The target is the periplasmic component of the Tol biopolymer transport system from Mameliella, possibly a single domain of it: MTVSPDGSEIALIARGEVFVMSTRTGATRRVTSTPTLERYVSWSPDGRSLAYASERNGTWDIVEARLTRDADTGLSGAVPVEERILVGTAEDEFSPVYAPDGGRIAYFRNRTELRVRHRGRNFGDRPARKRVQFLL

The starting binder is a nanobody, numbered sequentially along its chain: QVQLAETGGGLVQPGGARTLSCAASESNIKIIFWGWYRQAPGKPRELVAEIFLGGLTVYGDSLKGRFTISRDNAANTVNLQMNNLAPEDTALYYCNANILGRNQLYDYWGQGTQVTVSS

The site combines nonpolar strand residues of the target (Ile10, Leu12, Met21) with loop residues such as Met1, Val3 and Thr23. The binder covers them with Ile32 and Phe33 from CDR1, Phe52 and Leu53 from CDR2, and Leu100 and Leu105 from CDR3. Its Lys30, Thr57 and Asn103 add hydrogen bonds to target Thr23, Arg15 and Pro5, respectively.

Each design is built on, and compared with, the best so far, which we call the template. All structures and binding effects here are computed estimates that experiments would have to confirm.

Does F52L/N103R reduce how well the binder holds onto the target?

Result: Yes, the predicted hold is reduced. In the template, binder Phe52 lies against target Met1 and Leu12, and binder Asn103 hydrogen-bonds to the backbone of target Pro5. The mutant cannot be placed reliably, so its contacts are unknown. Leucine may cover less surface than the ring, but either mutation could be responsible.

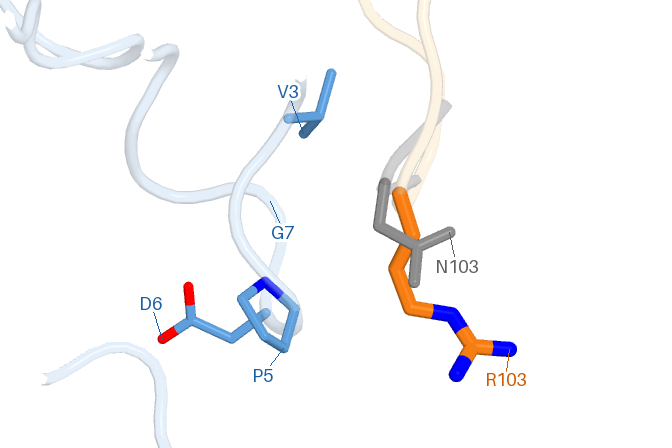
N103R is shown with the old side chain in gray, the new one in orange, and target Val3, Pro5, Asp6 and Gly7 in blue. Here and below, any dashes link polar atoms that lie close in one sampled model; the text counts only contacts that most of the models share.

Does L53Y/G54R leave the binder's affinity intact?

Result: No, predicted affinity drops sharply. Binder Leu53 rests on target Met21 and Gly26, which its neighbor Gly54 only grazes. No dependable pose emerges with the two larger side chains, perhaps because this part of CDR2 lacks room for both.

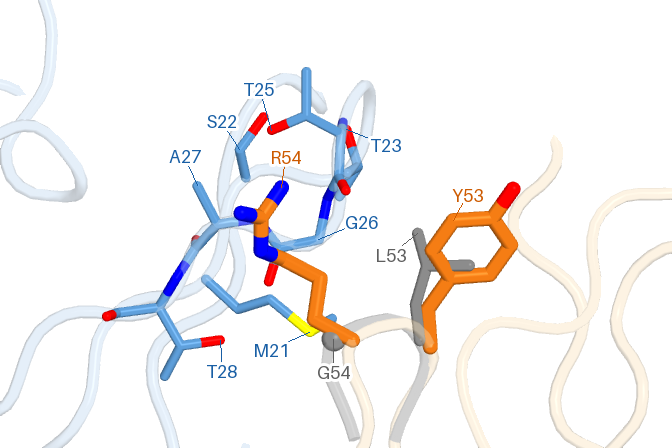
L53Y/G54R is overlaid on the template's pose near target Met21, Thr25 and Gly26.

What does I32W/T57Y do to the binder's affinity?

Result: It lowers the computed affinity greatly. Binder Ile32 fits against target Ile10 and Thr23, while binder Thr57 makes a backbone hydrogen bond with target Arg15. The new arrangement is uncertain, though tryptophan could well overfill a space suited to isoleucine.

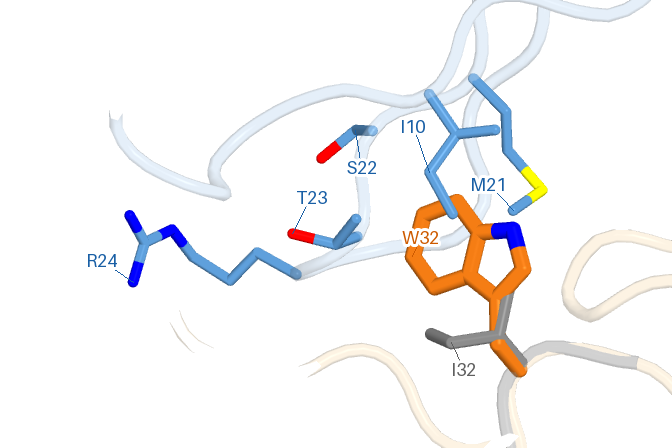
I32W is overlaid on the template's pose near target Ile10, Met21 and Thr23.

If you tried G54P/N103H, what would you anticipate for binding?

Result: A steep predicted decline. Binder Gly54 lightly touches target Met21 and Gly26, and binder Asn103 bonds to target Pro5, but their replacements cannot be located with confidence. Glycine allows backbone angles that proline forbids, so CDR2 may be distorted.

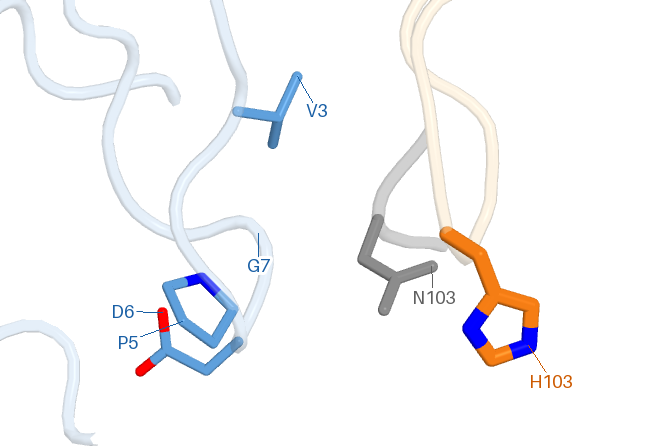
N103H is overlaid on the template's pose beside target Pro5, Asp6 and Gly7.

What's the effect of L53Y/L100P on binding?

Result: Negative, and strongly so in the prediction. Binder Leu53 covers target Met21 and Gly26, and binder Leu100 covers target Val3 and Thr23. Replacing both leaves no trustworthy pose. Two nonpolar contacts may be disturbed at once, and proline could also bend CDR3.

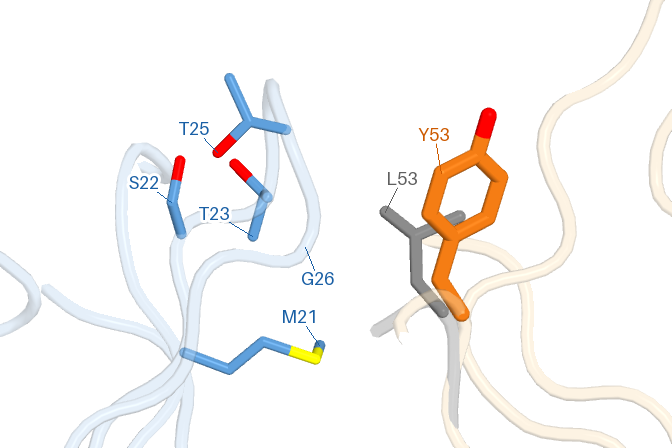
L53Y is overlaid on the template's pose beside target Met21, Thr23 and Gly26.

May I ask whether G54A/T57V loosens the binder's hold?

Result: Yes, the modelled hold is far weaker, with no clear binding arrangement. Even a methyl group may be awkward where binder Gly54 skims target Met21 and Gly26. Valine could in principle keep binder Thr57's backbone bond to target Arg15, so the contacts do not readily explain so large a loss.

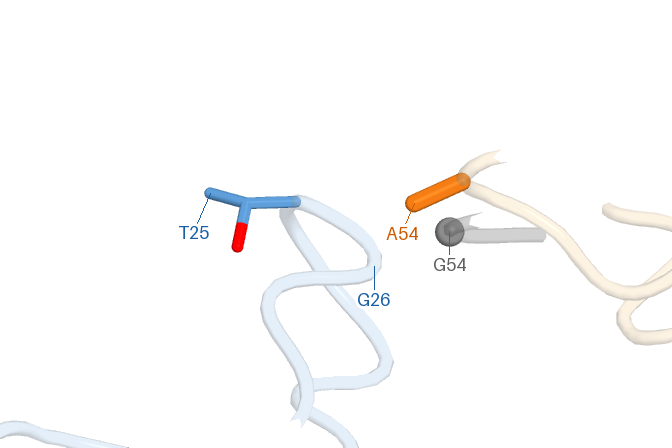
G54A is shown near target Thr25 and Gly26.

Does affinity survive F52L/L105R intact?

Result: No, it is predicted to fall a long way. Binder Phe52 and Leu105 together cover target Met1, Val3, Ile10 and Leu12. The mutant's contacts are unresolved, but burying arginine's charge among these nonpolar side chains is likely to be costly.

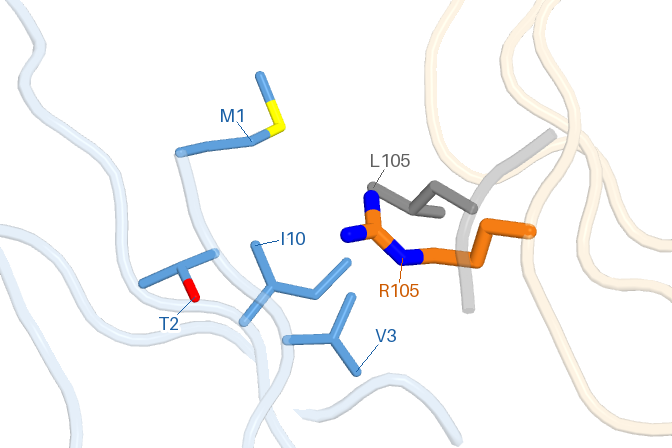
L105R is overlaid on the template's pose near target Met1, Val3 and Ile10.

What does I32E/F52M do to affinity for the target?

Result: It lowers predicted affinity severely, leaving the pose in doubt. Glutamate brings a charge to where binder Ile32 meets target Ile10, and methionine replaces the ring lying on target Met1 and Leu12. Either could spoil the nonpolar fit.

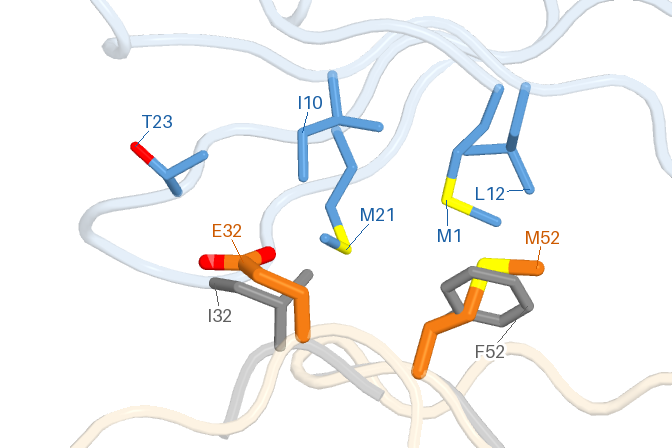
I32E/F52M is overlaid on the template's pose among target Met1, Ile10, Leu12 and Thr23.

What outcome would you expect from F33P/N103R?

Result: An improvement in predicted binding. Binder Pro33 touches target Met1, as phenylalanine does. Binder Arg103 keeps the hydrogen bond to the backbone of target Pro5 and also leans on Asp6, whose negative charge plausibly suits it. Elsewhere, binder Ile32 shifts from target Thr23 to Met21, while binder Lys30 and Asn98 gain packing against target Thr23 and Met1, respectively. Neither mutation can claim sole credit, and both enter the template.

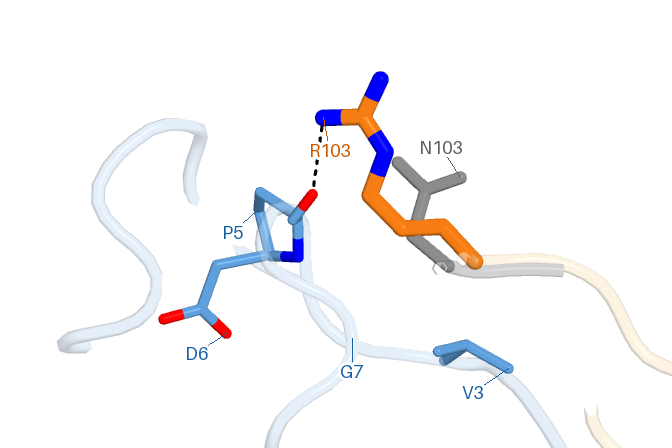
N103R is shown beside target Pro5, Asp6 and Gly7.

How does I32V/L105I affect binding?

Result: Negatively, by a wide computed margin. In the template, binder Ile32 meets target Ile10 and Met21, and binder Leu105 meets target Met1 and Val3. Both replacements remain nonpolar, yet no reliable pose appears. Shape may matter, since valine is shorter and isoleucine branches nearer the backbone than leucine.

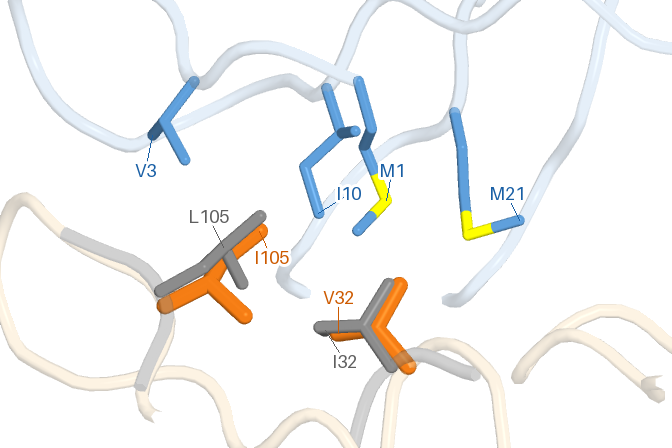
I32V/L105I is shown with target Met1, Val3, Ile10 and Met21.

Does L53F/R103H weaken the binder's hold?

Result: No, the predicted hold is about the same. Binder Phe53 keeps leucine's contacts with target Met21 and Gly26 and adds Arg24 and Thr25. Binder His103 stays against target Asp6 but lacks the hydrogen bond to Pro5. Gain and loss may cancel, and the template is unchanged.

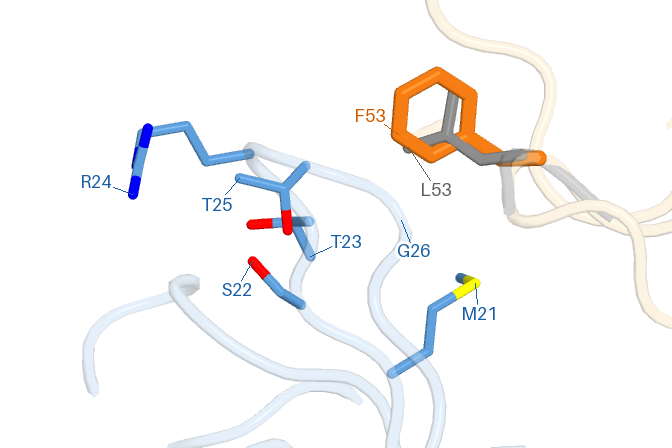
L53F is shown against target Met21, Arg24, Thr25 and Gly26.

Does G54Y/V58H leave affinity intact?

Result: No, computed affinity drops steeply. Binder Gly54 only brushes target Met21 and Gly26, as binder Val58 does target Ala14, and the mutant has no convincing pose. Again a design lacking Gly54 fares badly, which suggests limited room or a need for glycine's flexibility.

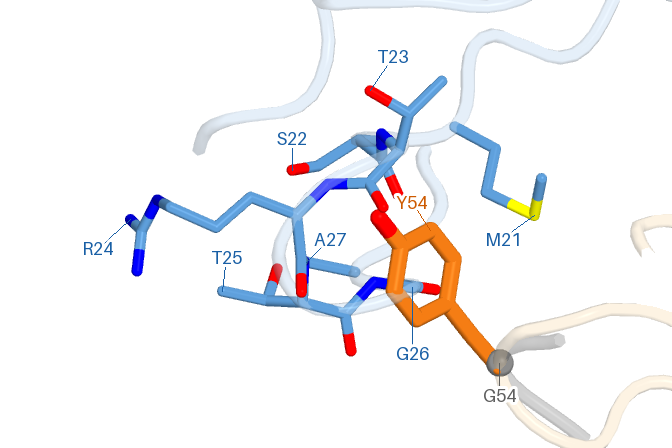
G54Y is overlaid on the template's pose near target Met21, Thr25 and Gly26.

What does P33K/L56M do to the binder's affinity?

Result: It raises the predicted affinity. Binder Leu56 hardly reaches target Leu12, Ala14 and Arg15, whereas Met56 settles against target Phe19. A flexible, sulfur-containing side chain often suits an aromatic ring. Binder Lys33 keeps the contact with target Met1, which binder Ile32 now touches too. The added packing may explain the gain, and both mutations join the template.

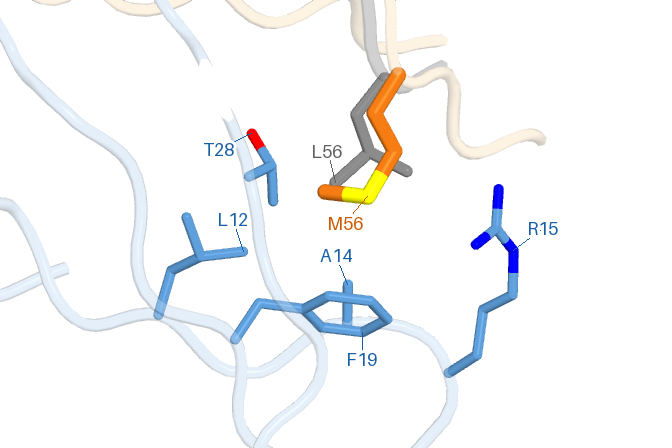
L56M is shown among target Leu12, Ala14, Arg15 and Phe19.

If you tried K33I/V58W, what would you anticipate?

Result: A large decline in modelled binding. Binder Ile33 still meets target Met1, and Trp58 presses on target Arg15, which valine only grazes. However, binder Ile32 and Phe52 both lose target Met1. Phe52 picks up target Met21, while binder Leu53 trades Met21 for Thr25. The new contact seems to come at the expense of the central packing.

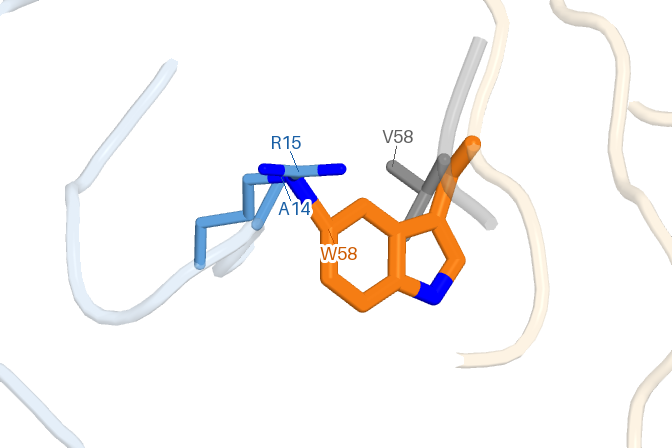
V58W is shown beside target Ala14 and Arg15.

What's the effect of K30G/V58L?

Result: Negative, according to the prediction. Binder Leu58 makes fuller contact with target Ala14 and Arg15 than valine does. But Gly30 gives up lysine's hydrogen bond to the backbone of target Thr23, and binder Ile32 loses target Met21. Those losses appear to outweigh the extra packing.

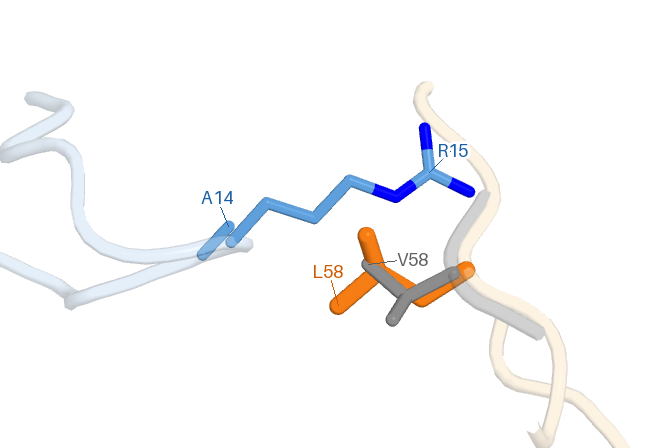
V58L is shown beside target Ala14 and Arg15.

Does L100N/L105W reduce the binder's grip?

Result: Yes, the predicted grip is much reduced. These CDR3 leucines share target Val3, with Leu100 also reaching Thr23 and Leu105 reaching Met1 and Ile10. The new contacts cannot be established, but asparagine may be too polar for this patch and tryptophan too bulky.

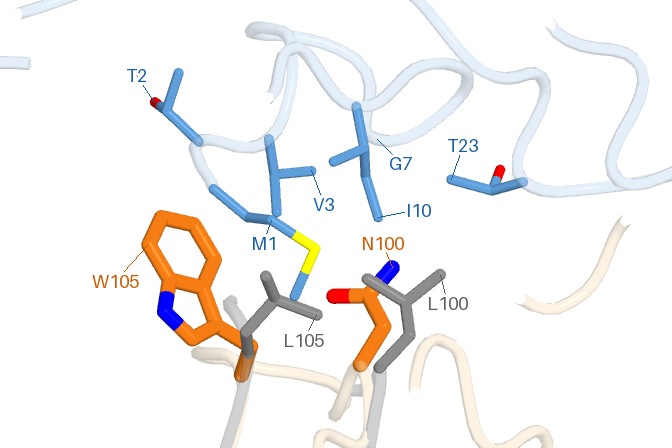
L100N/L105W is overlaid on the template's pose near target Met1, Val3, Ile10 and Thr23.

Is affinity preserved with I32F/L53T?

Result: No, expected affinity falls heavily, and the pose is uncertain. Binder Ile32 nestles among target Met1, Ile10, Met21 and Thr23, where a rigid ring may not fit. Threonine is shorter and more polar than binder Leu53, so it may cover target Met21, Thr23 and Gly26 poorly.

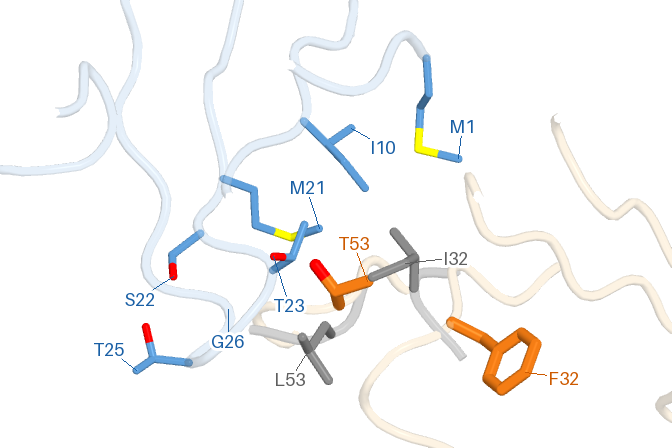
I32F/L53T is overlaid on the template's pose near target Ile10, Met21, Thr23 and Gly26.

What does I32V/T57D do to affinity?

Result: It raises the computed affinity. Binder Asp57 keeps the backbone hydrogen bond with target Arg15 and adds a salt bridge to it. Binder Val32 retains only target Ile10, which binder Leu105 no longer touches. The charge pair plausibly outweighs the lost packing, though neither mutation is tested alone, and both enter the template. Since valine is tolerated here, L105I becomes the likelier culprit in I32V/L105I, although that design has a different template.

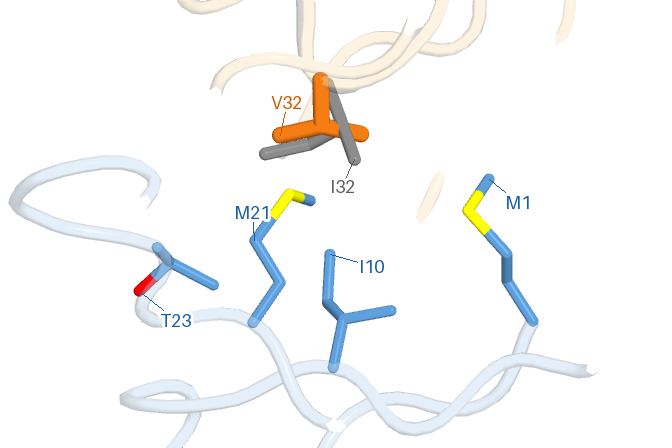
I32V is shown with target Met1, Ile10, Met21 and Thr23.

This design is the best overall. It carries I32V/F33K/L56M/T57D/N103R, has a confidently modelled interface, and is predicted to bind far better than the starting nanobody.

Its sequence is: QVQLAETGGGLVQPGGARTLSCAASESNIKIVKWGWYRQAPGKPRELVAEIFLGGMDVYGDSLKGRFTISRDNAANTVNLQMNNLAPEDTALYYCNANILGRRQLYDYWGQGTQVTVSS

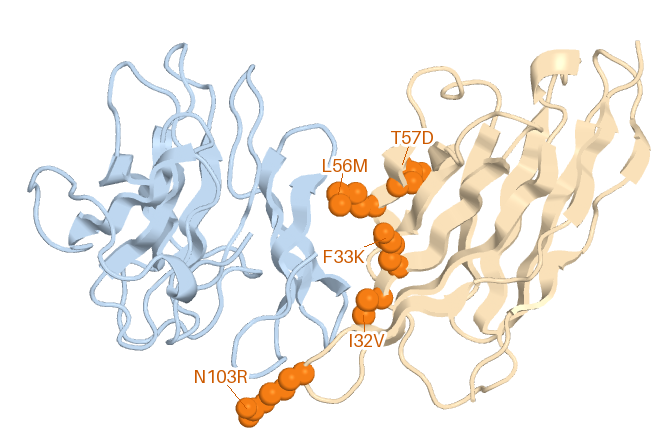
The whole final complex is shown with the target in pale blue, the binder in pale orange, and side chains that differ from the start as orange spheres.

So what does this target want from a binder? The predictions favor a closely fitted nonpolar center over target Met1, Val3, Ile10, Leu12 and Met21. On the binder, that means valine or isoleucine at 32, phenylalanine at 52, leucine or perhaps phenylalanine at 53, and leucines at 100 and 105. Position 33 is more permissive, reaching target Met1 with quite different side chains.

Around that center, they favor binder Lys30 bonding to the backbone of target Thr23, binder Met56 against target Phe19, and complementary charges, with binder Asp57 at target Arg15 and binder Arg103 at target Asp6.

They disfavor charges or large rings at binder positions 32 and 105, proline or asparagine at 100, larger residues at 58, and every tested replacement of Gly54. Because the mutations all come in pairs, each of these preferences remains an inference.